Researcher: The target is glucose-inhibited division protein B from Actinomycetes: MSGAKVADIGSGAGLPGIVVALARPELKVSLIEPLQRRVEFLYEVIEALKLENVEVIRAKAESVKGSYNFVLARAVAPLPRLIESTWHLIAPGGSLLAIKGESAAQEMARTNLKKFKSHQLHEINLDDLPTGRIIEAVKAG

The starting minibinder is: MSFEEFYEAMVKYFKKKVDIINGGDSTTRERLFKYAKQLFKDFVDDSDDEDDSSRRSRFQRFLEALDDAFLIILYVILR

Predicted complex (target, then binder):
């Protein structure tokens, strides 16, 4: 899937979007960030690193017109609100990837996820690192 | 805090992940170093009026965000 499109919602300082772009030059990454100060920083980073696979979109997610194979969020927002603001950005067969904390399982259990084709909580344990939690929700094709 | 201290903390935090992903690629390491410089500048600019406790908390949350980015790379996007 060369050229797969990735949206990083509320990118801030560019995490995780810029790290994804650095690791996978074949992906096309859009950093979606409404705050001008944050957008200015992202452009400085793109220029300094000479990134060719990244664009910045100064907007709130709900107003962006695009379709993405992966929609990433390091969410402080509750899952229902995140889904509402990003549903239109998820391409058919695409995925929402929400990074969550300790409450991920509880939040997923109390959220209506019926409109997704499938969903899964990934709990990732590497050596002695803190447990990582990613909620994956796949939109039907 | 100095850039070197900041950079060493970053490297320590994701050292295994970086080694696994890039296989020792010097180009990716150089680009990460440049990104760290930009992040340090942003961190310093935002910390002018912070007390020490607030600054440590913000730095810790930054390190967690970096770890989260590598989790996405390792388990969902890259695999």

All structures and binding effects here are computed predictions, not measurements.

What happens when the binder takes p.Asp68Glu, p.Ala69Val and p.Tyr75His?

Modeller: All three lie in helix 3. Asp68 forms a salt bridge with target Arg74 and touches Ile99, Ala69 sits against target Pro16 and Val19, and Tyr75 has no consistent partner. The mutant is predicted to bind more weakly, so the starting design remains the reference. It cannot be placed reliably on the target, leaving the cause open.

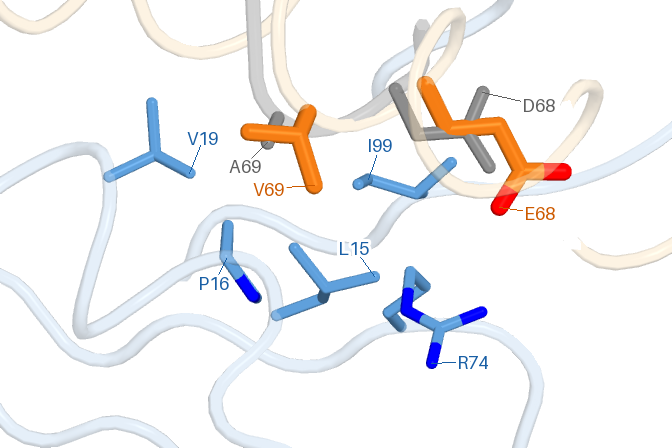
Mutations p.Ala69Val and p.Asp68Glu near target Pro16, Val19 and Arg74, with old side chains gray, new ones orange and target residues blue. In every panel, a dashed line is a polar contact in that particular model; the description keeps to bonds found in a majority of the models.

Researcher: What about p.Tyr13Phe with p.Asp46Glu?

Modeller: Tyr13 in helix 1 grazes target Leu129, while Asp46 in helix 2 makes no lasting contact. This is a better predicted binder and becomes the reference. Phe13 has no regular partner, but Glu46 forms a salt bridge with target Arg38. The longer acid's reach may help, though neither mutation is tested alone.

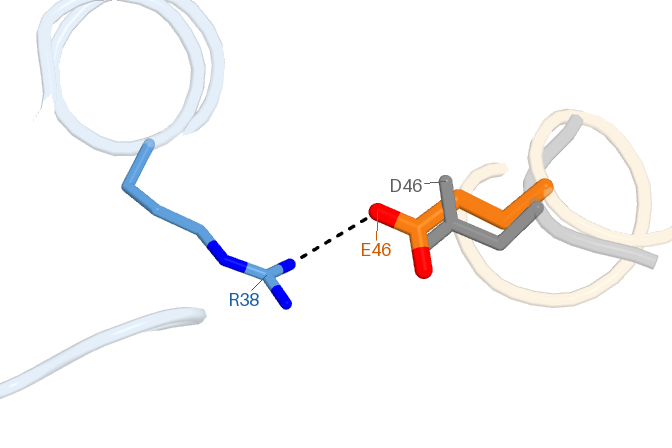
Mutation p.Asp46Glu beside target Arg38.

Researcher: How do p.Ile73Leu and p.Ile77Gln fare?

Modeller: In helix 3, Ile73 contacts target Val19, Val20 and Ala23, while Ile77 meets target Val20 and Arg24, its backbone hydrogen-bonding to the latter. Predicted binding is tighter, and both are kept. Leu73 retains target Val19 and Ala23, and Gln77 only brushes Ala23. These reduced contacts do not explain the gain.

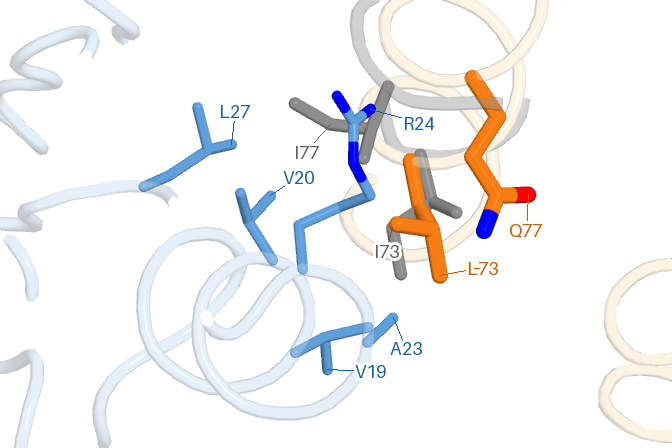
Mutations p.Ile73Leu and p.Ile77Gln with target Val19, Val20, Ala23 and Arg24.

Researcher: And p.Gln38Asn with p.Asp68Asn?

Modeller: Gln38 in helix 2 skims target Phe41, Glu44, Val45 and Ala48, and Asp68 pairs with target Arg74. The mutant is a poorer predicted binder and is dropped. Asn38 rests on target Val45. Asn68 still touches target Arg74 and Ile99, but a neutral amide cannot form the salt bridge, which may contribute to the loss.

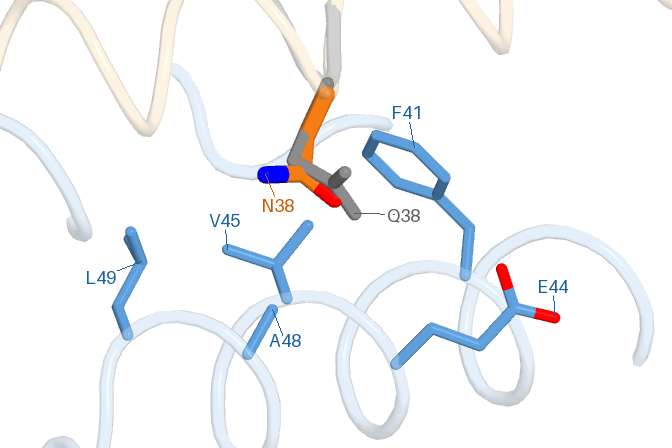
Mutation p.Gln38Asn near target Phe41, Glu44, Val45 and Ala48.

Researcher: What does p.Tyr75Asn do alone?

Modeller: In the current reference, Tyr75 lies against target Leu97, His122, Ile124 and Ile134 and hydrogen-bonds to Glu136. The mutant is predicted to bind far more weakly, so the reference stands. Asn75 hydrogen-bonds to target His122 and touches Ile124, but loses the other partners. A small polar group probably covers this largely nonpolar patch poorly.

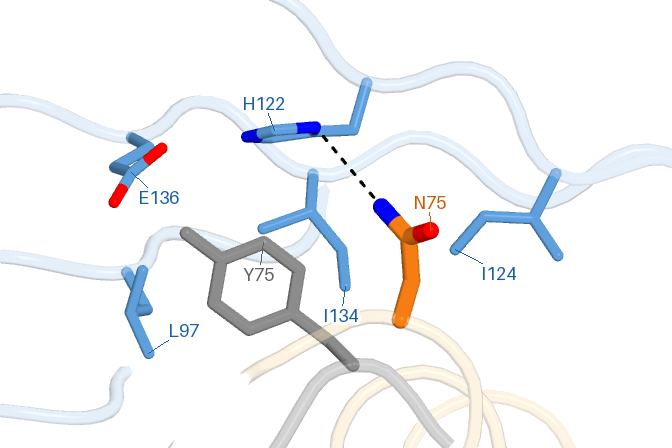
Mutation p.Tyr75Asn with target Leu97, His122, Ile124, Ile134 and Glu136.

Researcher: And p.Lys16Arg, in helix 1?

Modeller: Lys16 touches Asp128 in a target loop. Predicted binding is about the same, and the mutation is not kept. Arg16 adds a salt bridge to that aspartate, while binder Leu32 and Leu73 lose contact with target Val19, possibly offsetting it.

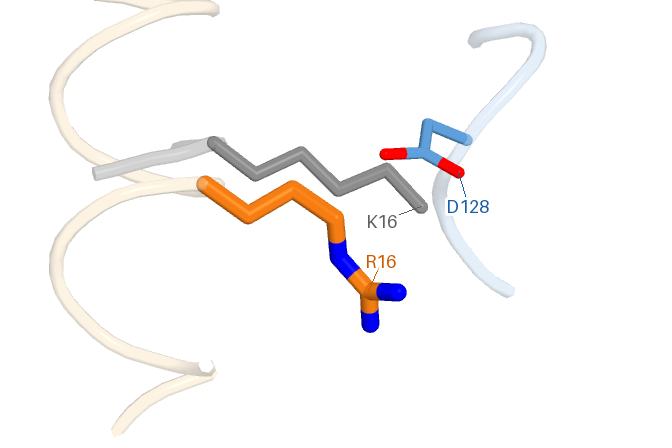
Mutation p.Lys16Arg beside target Asp128.

Researcher: What comes of p.Tyr35His with p.Leu71Phe?

Modeller: Tyr35 in helix 2 hydrogen-bonds to the backbone of target Ala13 and Gly14, amid Leu15, Ile18, Val19, Leu22, Val45 and Leu49. Leu71 in helix 3 meets target Ile124, Gly132, Arg133 and Ile134. This much poorer predicted binder is discarded, and its position on the target is uncertain. Histidine may lack tyrosine's reach and nonpolar surface, or phenylalanine may crowd its site.

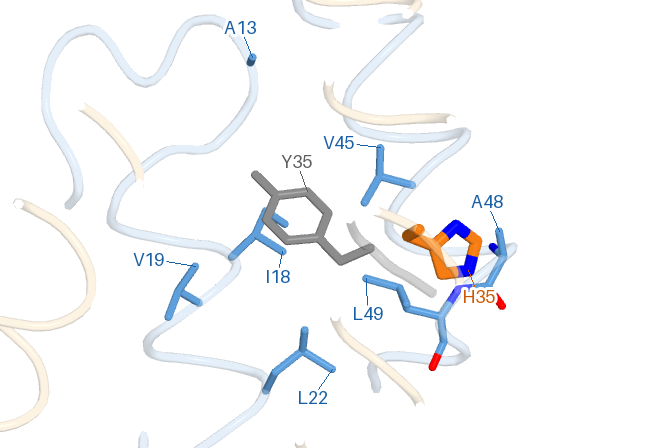
Mutation p.Tyr35His among target Ala13, Ile18, Val19, Leu22, Val45 and Leu49.

Researcher: How about p.Lys16Glu and p.Ala65Phe?

Modeller: Lys16 contacts target Asp128, and Ala65 in helix 3 sits against target Leu15 and Arg74. Predicted binding is far weaker, so neither is retained. No dependable bound arrangement emerges. An acid facing the acidic loop could be repelled, and a large ring might not fit where alanine does.

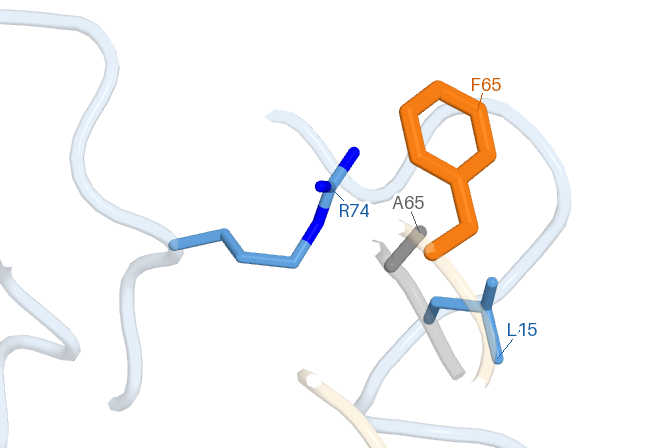
Mutation p.Ala65Phe with target Leu15 and Arg74.

Researcher: What does p.Tyr75Leu do?

Modeller: It replaces the ring that covers target Leu97, His122, Ile124 and Ile134 and the hydroxyl bonded to Glu136. The mutant is predicted to bind more tightly and becomes the reference. Leu75 contacts target His122 and Ile134, while binder Ile72 gains target Leu97 and binder Val76 gains target Phe70. Together with the asparagine result, this suggests that nonpolar packing matters more here than hydrogen bonding.

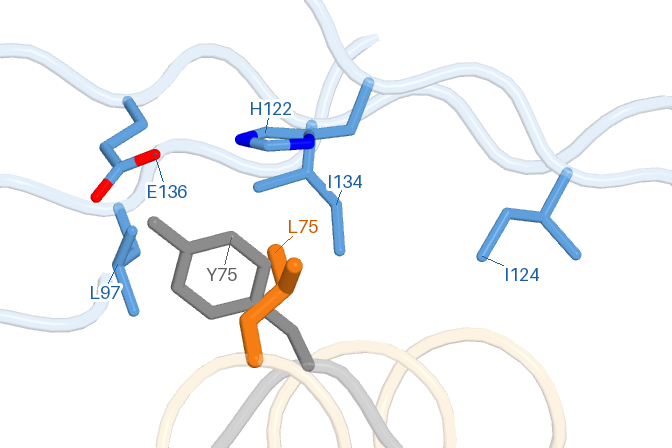
Mutation p.Tyr75Leu with target Leu97, His122, Ile124, Ile134 and Glu136.

Researcher: And p.Lys16Arg combined with p.Arg79Lys?

Modeller: Lys16 now pairs with target Asp127. Arg79, at the binder's tail, leans on target Phe70 and forms a salt bridge with Glu136. The combination is predicted to bind more weakly and is set aside. Arg16 bridges to target Asp127 and Asp128, and Lys79 keeps the same partners. Binder Thr28 loses target Ala23, but the contacts offer no clear explanation.

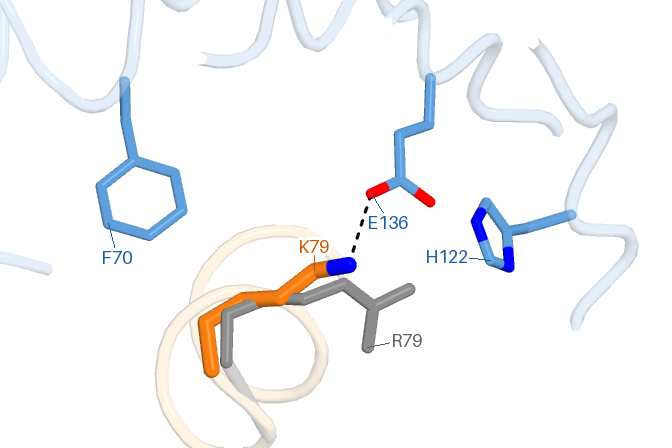
Mutation p.Arg79Lys near target Phe70, His122 and Glu136.

Researcher: What about p.Leu71Ile and p.Ile72Met?

Modeller: Leu71 touches target Ile124, Gly132 and Ile134, and its neighbour Ile72 meets target Pro16, Leu72, Leu97, Ile99 and Ile134. The result is a poorer predicted binder, leaving the reference unchanged. Ile71 trades target Gly132 for Leu126, while Met72 keeps the same partners. Both remain nonpolar, and the cause is unclear.

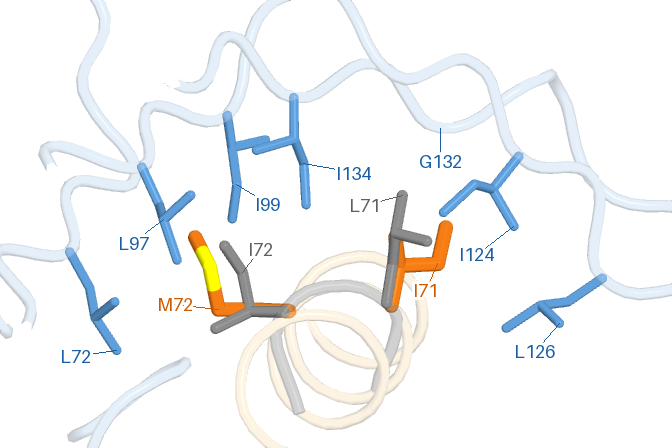
Mutations p.Ile72Met and p.Leu71Ile with target Leu97, Ile99, Ile124, Gly132 and Ile134.

Researcher: How do p.Lys16Arg, p.Leu66Ile and p.Ile72Met behave together?

Modeller: Lys16 pairs with target Asp127, Leu66 in helix 3 touches target Leu15, and Ile72 occupies the nonpolar patch just described. Predicted binding tightens, and all three enter the reference. Arg16 pairs with target Asp128, Ile66 only grazes target Leu15, and Met72 keeps its partners. Binder Asp68, Ala69 and Leu73 gain packing against target Arg74, Leu15 and Val20, respectively. Helix 3 may therefore sit better, though no single mutation can be credited.

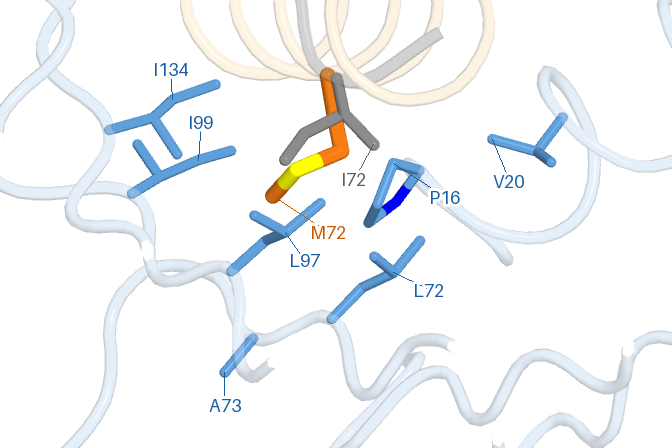
Mutation p.Ile72Met among target Pro16, Leu72, Leu97, Ile99 and Ile134.

Researcher: What happens with p.Arg16Tyr, p.Leu32Ala and p.Gln38Asn?

Modeller: Arg16 bridges to target Asp128. In helix 2, Leu32 contacts target Val19 and Leu22, and Gln38 contacts target Val45. The mutant is predicted to bind far more weakly and is dropped. Its placement is unreliable, but losing a positive charge and leucine's nonpolar bulk could both hurt.

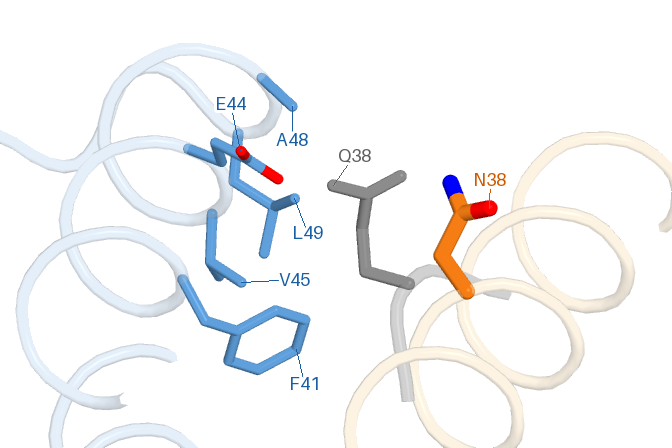
Mutation p.Gln38Asn, overlaid on the earlier design's pose, near target Phe41 and Val45.

Researcher: And p.Leu32His with p.Leu39Glu?

Modeller: Leu32 lies on target Val19 and Leu22, and Leu39, further along helix 2, on target Leu15. This is a far poorer predicted binder, so both leucines stay. There is no trustworthy model of its contacts, but burying polar or charged groups against hydrocarbon side chains is probably costly.

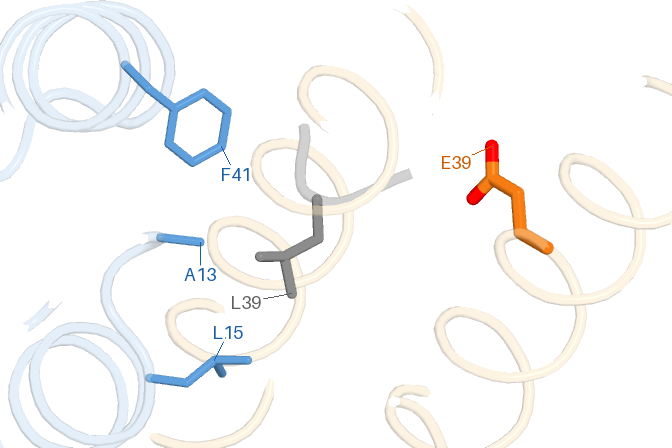
Mutation p.Leu39Glu, overlaid on the earlier design's pose, near target Ala13, Leu15 and Phe41.

Researcher: What of p.Ile20Arg, p.Asp42Phe and p.Leu74Ile?

Modeller: Ile20 in helix 1 and Leu74 in helix 3 both touch target Leu126. Asp42 in helix 2 pairs with target Arg38 and meets Phe41. Predicted binding is essentially unchanged, and the reference stays. Phe42 contacts target Ala13, Arg38 and Phe41, Arg20 only skims target Leu126, and Ile74 has no stable partner. Binder Lys41 gains a salt bridge to target Glu44, so gains and losses may cancel.

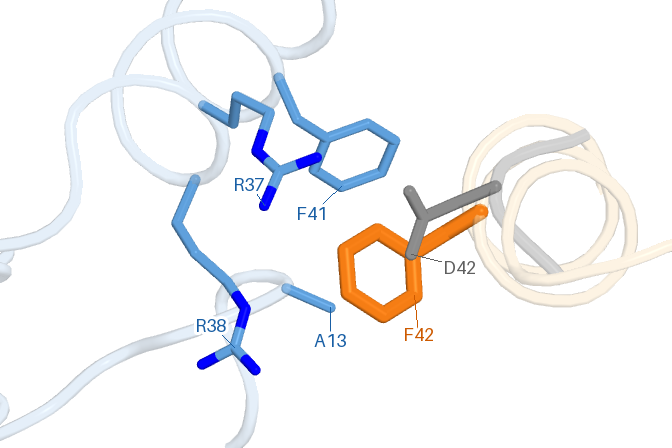
Mutation p.Asp42Phe with target Ala13, Arg37, Arg38 and Phe41.

Researcher: How about p.Arg31Tyr, p.Asp68Glu and p.Leu71Gln?

Modeller: Arg31 in helix 2 touches target Leu22 and hydrogen-bonds to the Leu49 backbone. Asp68 pairs with target Arg74, and Leu71 meets target Ile124, Leu126, Gly132 and Ile134. The mutant is predicted to bind about as well and is not adopted. Tyr31 rests on target Leu22 and Leu49, Glu68 preserves the salt bridge, and Gln71 retains target Ile124 and Leu126. Enough of each interaction seems to survive.

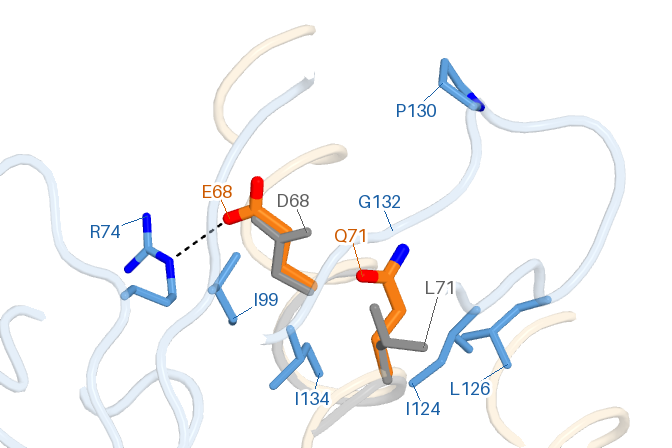
Mutations p.Leu71Gln and p.Asp68Glu near target Arg74, Ile99, Ile124 and Leu126.

Researcher: What do p.Asp67His, p.Leu71Ile and p.Val76Leu do?

Modeller: In helix 3, Asp67 grazes target Leu129 and Pro130, Leu71 has the partners just named, and Val76 only brushes target Arg24, Leu27, Phe70, Leu72 and Leu97. This better predicted binder becomes the reference. His67 lies against target Leu126 and Leu129 and hydrogen-bonds to the Pro130 backbone, while Ile71 keeps leucine's partners. Leu76 reaches target Val20, Phe70, Leu72 and Leu97, with a backbone hydrogen bond to Arg24. Larger side chains plausibly fill loose sites, though their contributions are not separated.

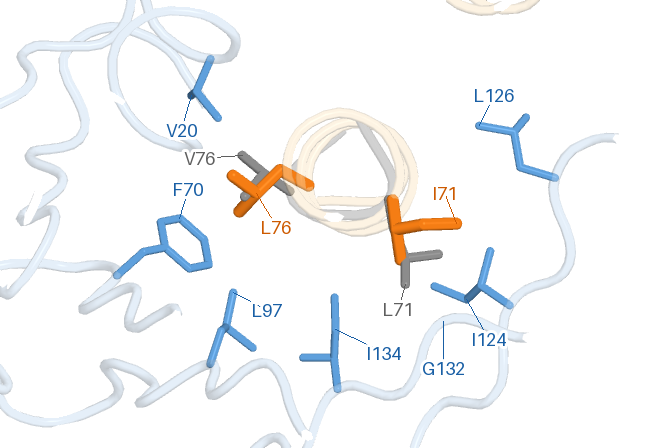
Mutations p.Leu71Ile and p.Val76Leu with target Val20, Phe70, Leu97, Ile124 and Ile134.

Researcher: And p.Phe14Val with p.Leu39Val?

Modeller: Phe14 in helix 1 has no persistent target contact, while Leu39 touches target Leu15 and Phe41. Predicted binding weakens, and neither is kept. Val39 retains target Phe41 but loses Leu15. Valine may be too short there, although replacing Phe14 could also disturb the binder's own fold.

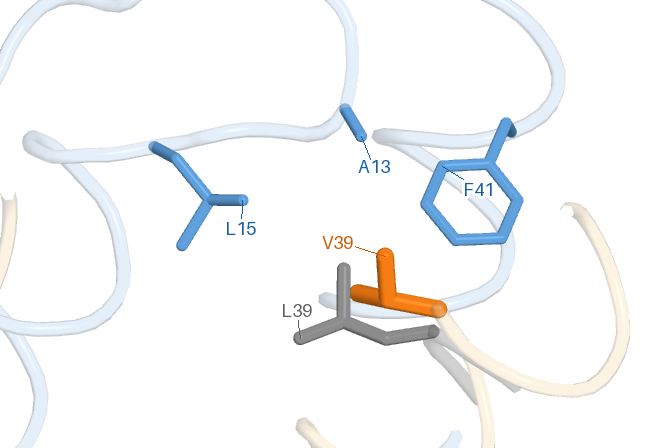
Mutation p.Leu39Val near target Ala13, Leu15 and Phe41.

Researcher: Which design is best overall?

Modeller: It carries p.Tyr13Phe, p.Lys16Arg, p.Asp46Glu, p.Leu66Ile, p.Asp67His, p.Leu71Ile, p.Ile72Met, p.Ile73Leu, p.Tyr75Leu, p.Val76Leu and p.Ile77Gln. It is predicted to bind far more tightly than the start, with a confidently modelled interface.

Its sequence is: MSFEEFYEAMVKFFKRKVDIINGGDSTTRERLFKYAKQLFKDFVDESDDEDDSSRRSRFQRFLEAIHDAFIMLLLLQLR

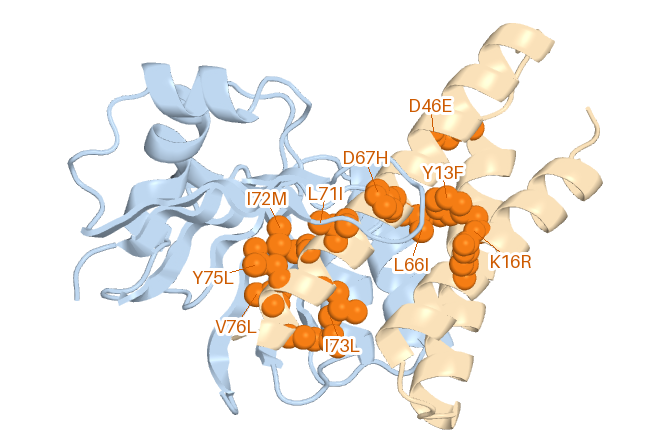
The whole final complex, with the target pale blue, the binder pale orange and side chains that differ from the start as orange spheres.

Researcher: What does this target want from a binder?

Modeller: The predictions favor a broad nonpolar face built from binder helices 2 and 3. On helix 2, that means leucines at 32 and 39 flanking Tyr35, whose ring sits among nonpolar target residues while its hydroxyl reaches the target backbone. On helix 3, they favor a small Ala69 and nonpolar chains at 71, 72, 73, 75 and 76, covering the target's strands and the helix around its Val19. Only leucine at 75 is shown to help by itself.

Around that face, the favored design matches charges: binder Arg16 faces target Asp127 and Asp128, Glu46 faces target Arg37 or Arg38, an acid at 68 meets target Arg74, and Arg79 meets target Glu136. Binder His67 adds a hydrogen bond to the target loop's backbone. An extra salt bridge alone does not ensure tighter predicted binding.

The clearest thing to avoid is a small polar residue at binder position 75. Less certainly, because the mutations come in groups, the predictions also disfavor shortened or polar side chains at 32 and 39, histidine at 35, bulky rings at 65 and 71, and losing the matching charge at 16 or 68.